Designing a minibinder against a bacterial response regulator

The target is a bacterial response regulator, or possibly one domain of it.

Target sequence: MKKTFTILVADRNRNIRDFLRRELSAEGYEVAVAGDGGQILAEIERENGVDLLVFDLEIPDADSSKIFEKIQRRQPPLPVVIHTFLTEESERDFSLNKGEIYIEKSGNIDLLKTAIADMLKRFYPDHPLNTGPADLAR

Starting binder: SEEERERRRVIRDQILSLKILLYYVLAKNYDYVIDVIGELFSNFEYAKSTKKFLKKLPKIKDIEEMKRRIREEIERLKKELQ

In silico complex, binder last:
Amino acid sequence: MKKTFTILVADRNRNIRDFLRRELSAEGYEVAVAGDGGQILAEIERENGVDLLVFDLEIPDADSSKIFEKIQRRQPPLPVVIHTFLTEESERDFSLNKGEIYIEKSGNIDLLKTAIADMLKRFYPDHPLNTGPADLAR
Amino acid sequence: SEEERERRRVIRDQILSLKILLYYVLAKNYDYVIDVIGELFSNFEYAKSTKKFLKKLPKIKDIEEMKRRIREEIERLKKELQ
């Protein structure tokens, strides 16, 4: 039985993957990493694998549209935190699908941690990790 | 252009990596500071000037000077995005 949430960190930059692995593991998550589009797909398709994706849109060897299409076809849909740099050029075409949020790659790890926790509560409200002491006191 | 977009991506990644370094300096996690310096130095995409800066950083004994030097390097890289 799975006792923790598993976060997939998808970023082409090893330094960023290592940083996010350290910080998210310290929060109590299991962390998987992916450096390219093929690795994202492999991790997402594992039956008991990923509960949330932290996704840098600049990841190589993948069409981001194709990756999002596969994410949306999952049952239930995989929650996604888009953690990327948006340039002026990319902002024109950028939009969020249901179940996605955007956190700018700015070094503000506290915002990212909060966003991940909020998304997990929203998508998995009945998970034992999301039931608090107040719920028990009822 | 594709080359210009890639150049800007690398610079933005360098800036973020230095912000991560600064995060651990501010948190006084000096074992992680050394680890992050090593990780940054091993990234082949980063500019030689940033690697030269990283070599000097562990020799700085004054934490406030270390913070200042990291912030200055971040600002230098931001000007290159301009």

All structures and effects described here come from computational predictions, and none is measured.

Trial 1 applies R5→Q + R9→H + E45→Y to the starting binder and is predicted to destabilize the complex. The variant has no reliable pose. Of the three residues, only R9, on the binder's first helix, has steady contacts beforehand, lying against target R12 and E58. Histidine may lack the reach to replace it. The starting binder remains the working design.

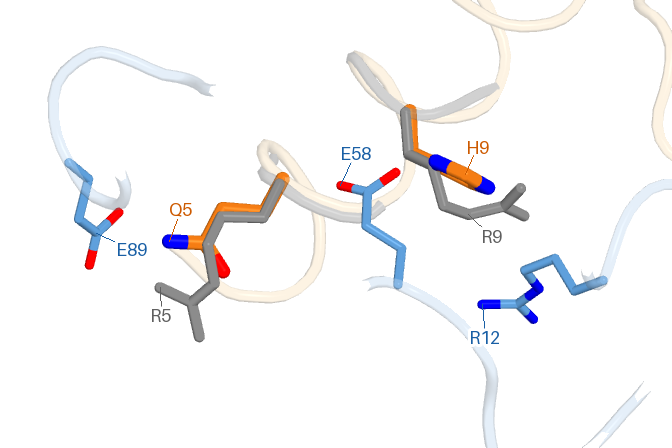
R9→H and R5→Q near target R12, E58 and E89, overlaid on the earlier pose, with old side chains gray, new ones orange and target residues blue. Each close-up shows one of several predicted models, with close polar atoms joined by dashes; the text counts only contacts that most of the models share.

In trial 2, I20→A + V36→I + K48→E is computed to be unfavorable, and the binder's placement becomes uncertain. Binder I20 rests against target F19, whereas V36 only grazes target R22 and K48 has no regular partner. Alanine probably leaves the aromatic ring less well covered.

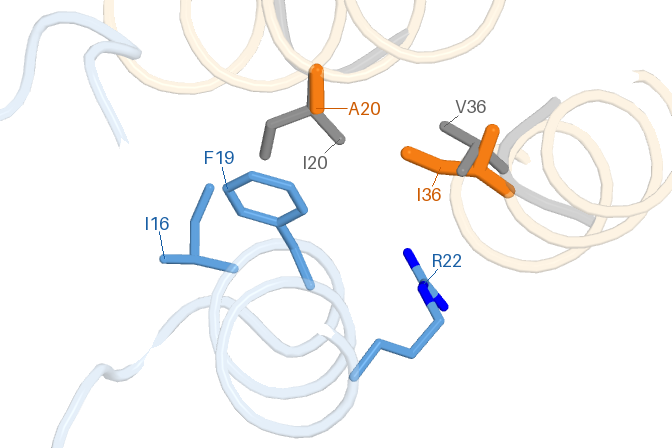
I20→A and V36→I on the earlier pose, with target I16, F19 and R22.

With R9→E + R12→L + L16→Q in trial 3, the modelled interaction gets much weaker and no dependable pose emerges. All three sit on the first helix. Binder R12 leans on target F85, and L16 lies among target I16, F85, K105 and S106. Polar glutamine may suit that partly hydrophobic site poorly, though the two lost arginines could matter as much.

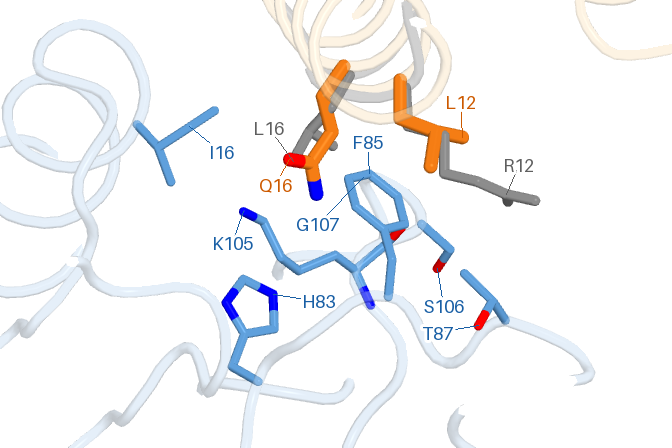
L16→Q and R12→L on the earlier pose, with target I16, H83, F85, T87 and K105 to G107.

Trial 4, E6→D + R9→W + I20→V, is predicted to destabilize the complex severely, leaving its arrangement unresolved. Aspartate shortens the binder side chain that forms a salt bridge with target R12, and tryptophan puts a rigid ring beside the same residue. Valine trims the surface offered to target F19. Any of these could be responsible.

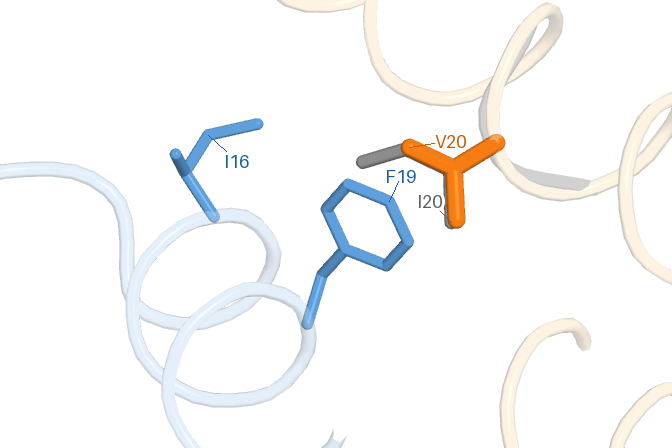
I20→V on the earlier pose, beside target I16 and F19.

Trial 5 combines D13→A + L16→A + Y23→N and is computed to be highly unfavorable. Binder D13 hydrogen-bonds to target N13 and pairs with target K105, which an alanine side chain cannot do. Binder Y23 covers target F19, E23 and I109 and hydrogen-bonds to that glutamate, and asparagine is probably too small to do both jobs. The variant cannot be placed with confidence.

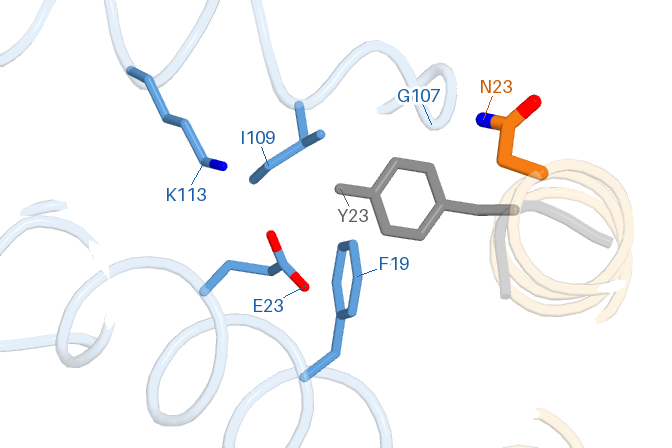
Y23→N on the earlier pose, with target F19, E23, G107, I109 and K113.

For R9→K + D13→N + Y24→Q, trial 6, the modelled interaction gets weaker and the pose is again uncertain. Asparagine removes the charge that binder D13 presents to target K105. Binder Y24 lies on target F19 and hydrogen-bonds to target R22 and E23. Glutamine could still form such bonds, but it has no ring for packing.

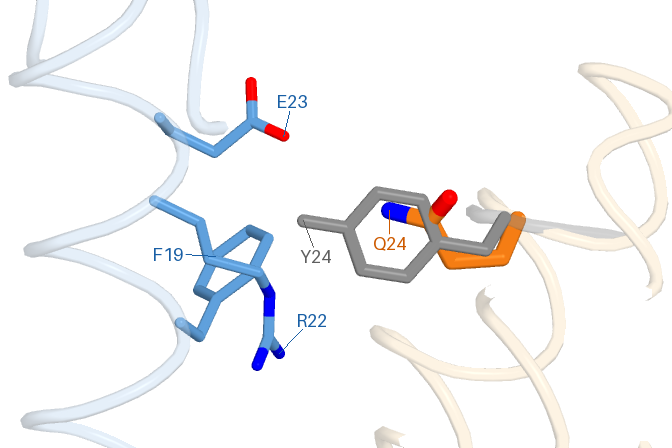
Y24→Q on the earlier pose, facing target F19, R22 and E23.

Trial 7 makes D13→E + L16→N + Y46→L, which is predicted to destabilize the complex greatly. Glutamate keeps the charge at binder position 13 but extends its reach, and asparagine puts an amide beside target I16 and F85. Leucine in the binder's loop lacks the hydroxyl with which Y46 can bond to target N13 and N15. With no trustworthy pose, these explanations stay tentative.

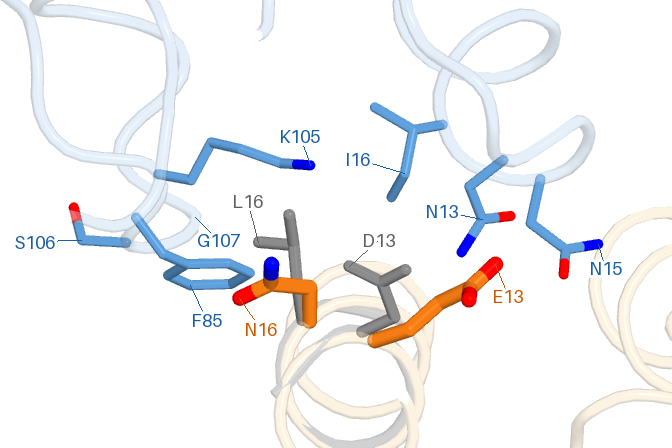
L16→N and D13→E on the earlier pose, with target N13, N15, I16, F85 and K105 to G107.

In trial 8, K19→F + Y32→F is predicted to stabilize the complex. Binder K19 only brushes target S106, and its replacement only brushes target G107. On the second helix, F32 lies against target R22 as the tyrosine did, so the hydroxyl appears dispensable. These contacts do little to explain the gain. Both changes enter the working design.

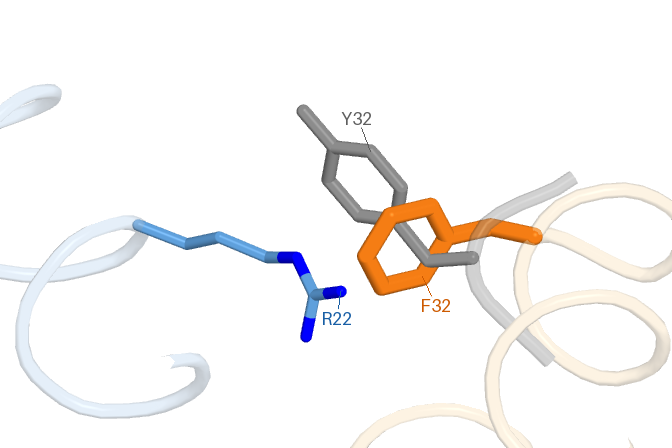
Y32→F beside target R22.

Trial 9 introduces L16→G + S17→D + R71→E, and the modelled interaction gets stronger. Glycine gives up the leucine's packing and keeps only a faint contact with target I16. Where serine hardly reaches the target, binder D17 hydrogen-bonds to target N13 and N15, whose amides are good partners for a carboxylate. Binder position 71 stays out of steady contact.

The pose also shifts. Binder R12 trades its salt bridge with target E58 for packing and bonds to the backbone of target F85. Binder D13 loses its hydrogen bond to target N13 but pairs with target R12, and binder E39 loses a backbone hydrogen bond to target N15. Removing the leucine may let the helix settle where the aspartate can bond, but neither change is tested alone. All three are kept.

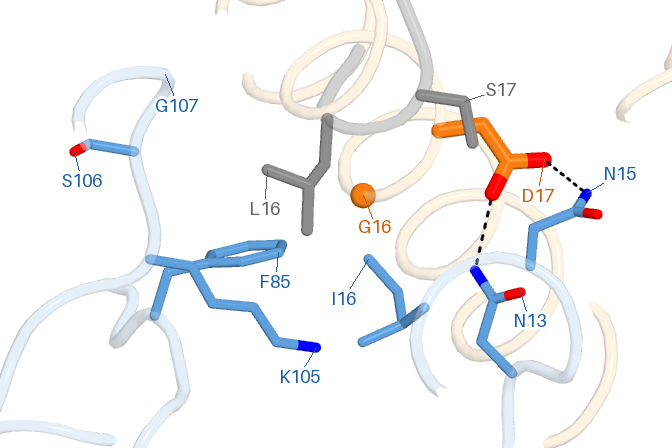
L16→G and S17→D, with target N13, N15, I16, F85 and K105 to G107.

F19→S + L22→Y + N43→K, in trial 10, is computed to be very unfavorable. In the working design, binder F19 now rests on target K105 and S106, and L22 on target G107. Serine keeps only a trace of that packing, and tyrosine finds no steady partner. Binder N43 lies against target R14 and N15 and hydrogen-bonds to target N15 and D18, while lysine merely skims target N13 and N15. Contacts thin out at all three sites, which probably explains the size of the loss.

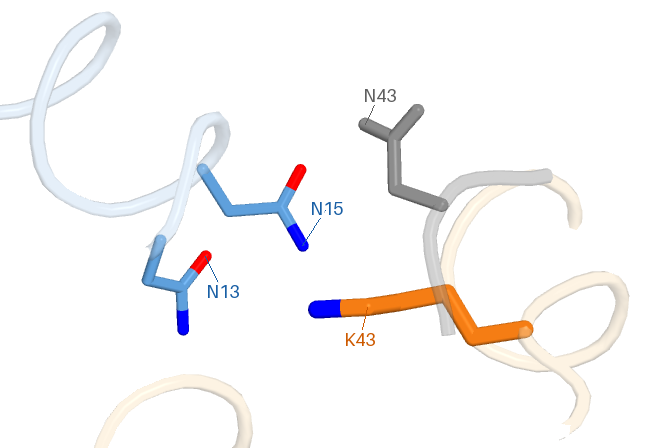
N43→K near target N13 and N15, with the old binder overlaid on the new pose.

Trial 11, E39→M + F44→P + K56→E, leaves the modelled interaction about the same. Binder position 39 exchanges a salt bridge with target R22 for packing on target N15, and the other two positions contribute little contact before or after. Binder K78 gains contact with target F85, while binder Y24 loses its bonds to target R22 and E23. Gains and losses may cancel, and the changes are not kept.

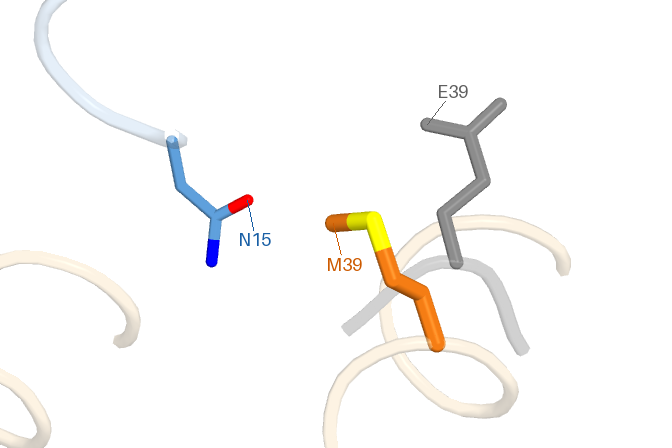
E39→M beside target N15, with the old binder overlaid on the new pose.

Trial 12 tests R12→I + F19→W + L40→Y, and the modelled interaction gets far weaker. Isoleucine still touches target E58 but loses the arginine's packing on target F85 and its bond to that backbone. Tryptophan reaches target F19, H83 and K105, while binder L22 comes away from target G107, so the larger ring may displace its neighbor. Binder Y40 meets target N15 as leucine did.

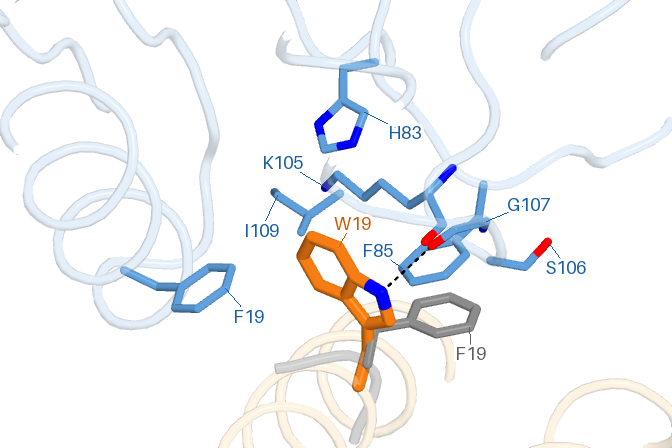
F19→W among target F19, H83, F85, K105 to G107 and I109.

In trial 13, I20→V + Y23→I is predicted to destabilize the complex sharply, and no clear pose survives. In the working design, binder I20 fits against target N15, I16 and F19, with Y23 on target F19, E23 and I109. Both changes reduce the cover over target F19, and isoleucine cannot hydrogen-bond to target E23. This patch probably anchors the first helix.

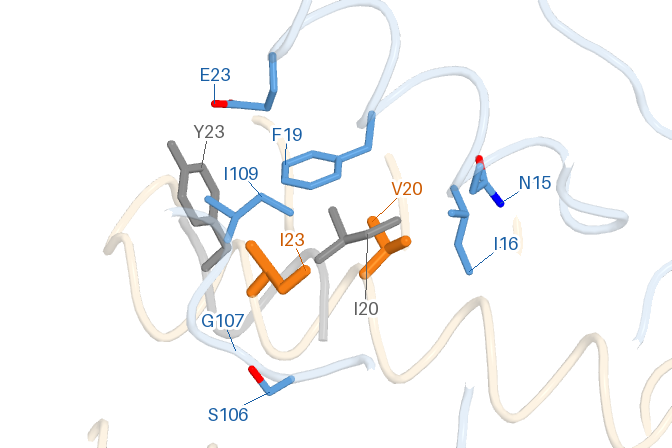
Y23→I and I20→V, with target N15, I16, F19, E23, S106, G107 and I109.

Trial 14, R9→V + I20→L + L81→E, is computed to be strongly unfavorable and yields no reliable placement. Leucine matches the size of binder I20 but branches differently, so shape may matter there as well as bulk. However, valine also removes the long side chain lying on target R12. Glutamate adds a charge where L81, on the binder's fourth helix, rests against target F85 and T87.

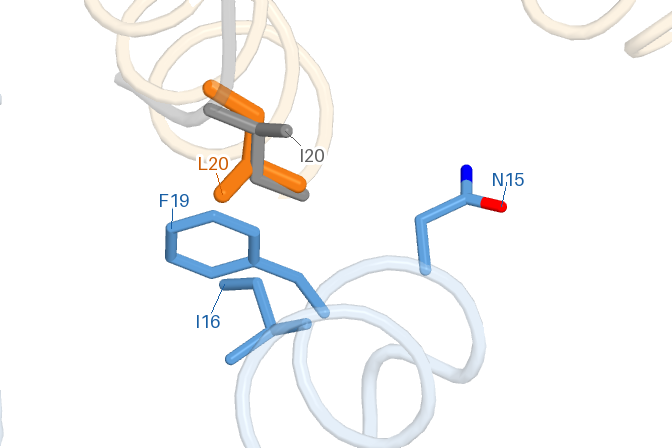
I20→L beside target N15, I16 and F19.

With A27→K + L40→M + T50→L in trial 15, the modelled interaction gets stronger. Binder K27 just reaches target D110, perhaps adding some charge attraction. M40 touches target N15 more lightly than leucine did, and position 50 makes no steady target contact. Binder K78 gains packing on target F85 as binder R12 loses it, and binder N43 stops packing on target N15. The contacts give no clear reason for the improvement. All three changes join the working design.

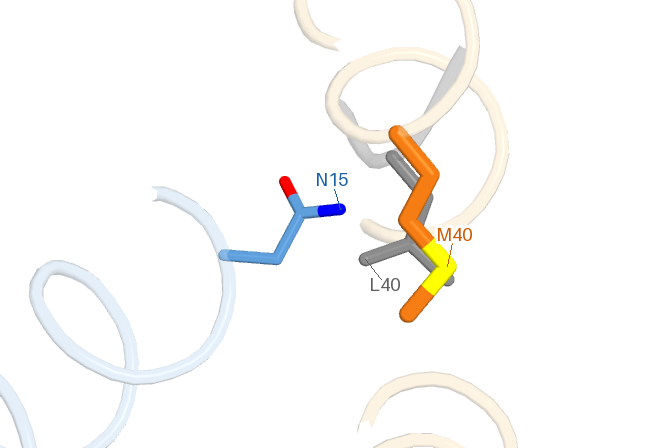
L40→M next to target N15.

Trial 16 brings R12→K + D17→A + Q82→M and is predicted to destabilize the complex substantially. Lysine forms a salt bridge with target E58 and packs on target F85, but loses the arginine's hydrogen bonds to target T87 and the F85 backbone. Alanine gives up the bonds from binder D17 to target N13 and N15, and methionine drops a marginal contact with target E88. Binder E6 and D13 also lose contacts with target R12. The new salt bridge seems unable to replace this polar network.

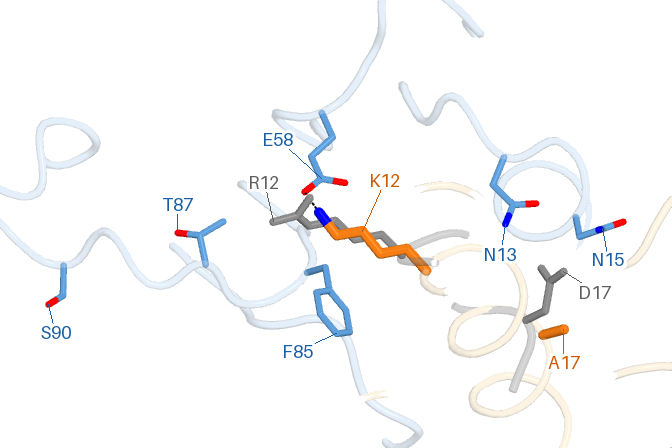
R12→K and D17→A, with target N13, N15, E58, F85, T87 and S90.

In trial 17, G16→A + F19→Q + Y24→R is computed to be unfavorable. Alanine adds packing on target I16 and F85, but glutamine retains only target S106 from the K105 to G107 stretch that binder F19 covers. Arginine loses the tyrosine's contacts with target F19 and E23 and brings a positive charge close to target R22. Lost aromatic packing and repulsion are plausible causes, and the alanine's own effect is unknown.

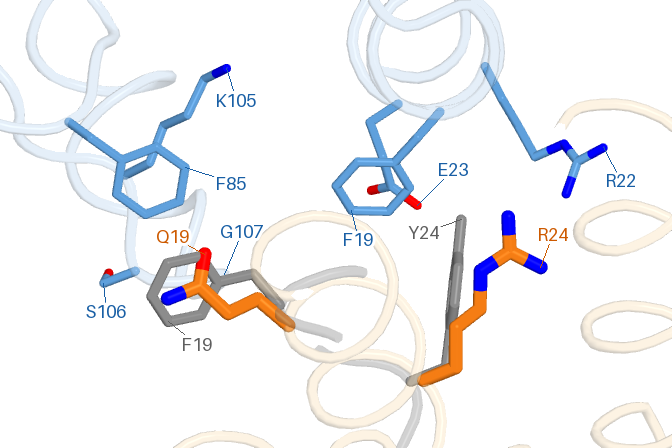
F19→Q and Y24→R, with target F19, R22, E23, F85 and K105 to G107.

Trial 18 applies L22→M + E39→H + N43→D, and the modelled interaction gets weaker. Methionine preserves contact with target G107. Histidine loses the salt bridge to target R22, and unlike the methionine of trial 11, it finds no substitute contact. Aspartate pairs with target R14 but gives up the hydrogen bond to target N15. Binder Y23, Y24 and F32 also lose some packing, so the cost may be spread across the interface.

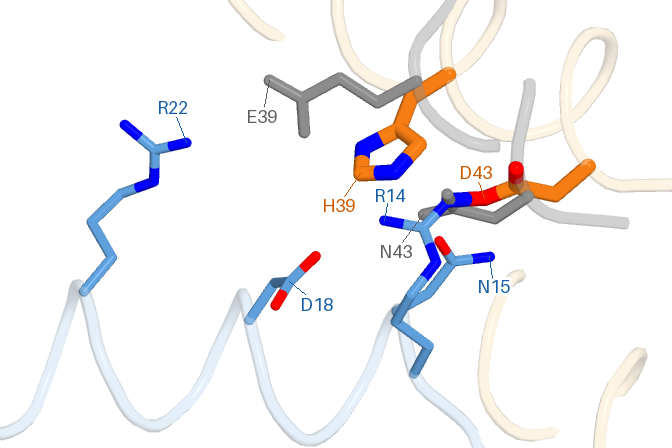
N43→D and E39→H, with target R14, N15, D18 and R22.

The best design overall is that of trial 15, carrying L16→G + S17→D + K19→F + A27→K + Y32→F + L40→M + T50→L + R71→E. It has a confidently predicted interface, and its modelled interaction is far stronger than that of the starting binder.

Final binder: SEEERERRRVIRDQIGDLFILLYYVLKKNYDFVIDVIGEMFSNFEYAKSLKKFLKKLPKIKDIEEMKRRIEEEIERLKKELQ

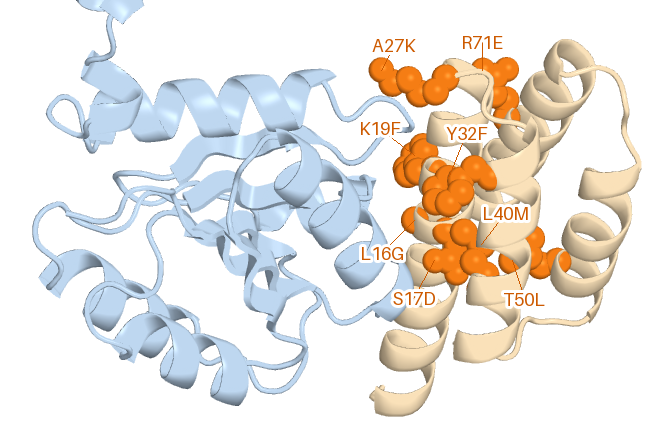
The whole final complex, with the target pale blue, the binder pale orange and side chains that differ from the start as orange spheres.

For this target, the predictions favor a first helix that covers target I16 and F19 with nonpolar surface. Binder I20, Y23 and Y24 do this, with the tyrosines also bonding to target E23, and every variant that replaces one of them scores worse. Beside them, binder F19 and L22 lie along the target's K105 to G107 loop. Variants with serine, glutamine or tryptophan in place of that phenylalanine all fare worse. Glycine at binder position 16 is favored in the company of aspartate at 17.

The predictions also favor well-placed polar groups: binder D17, N43 and Y46 around target N13 and N15, binder E6, R9 and D13 around target R12, and binder R12 bonding to target T87 and the F85 backbone. At the edges, binder F32 and E39 meet target R22, although the glutamate appears replaceable, and binder K78 and L81 cover target F85. Since every trial combines changes, these preferences are inferences. They argue against shrinking or reshaping the side chains over target F19, replacing the binder's arginines at 9 and 12, placing a positive charge beside target R22, and trading established hydrogen bonds for a new salt bridge.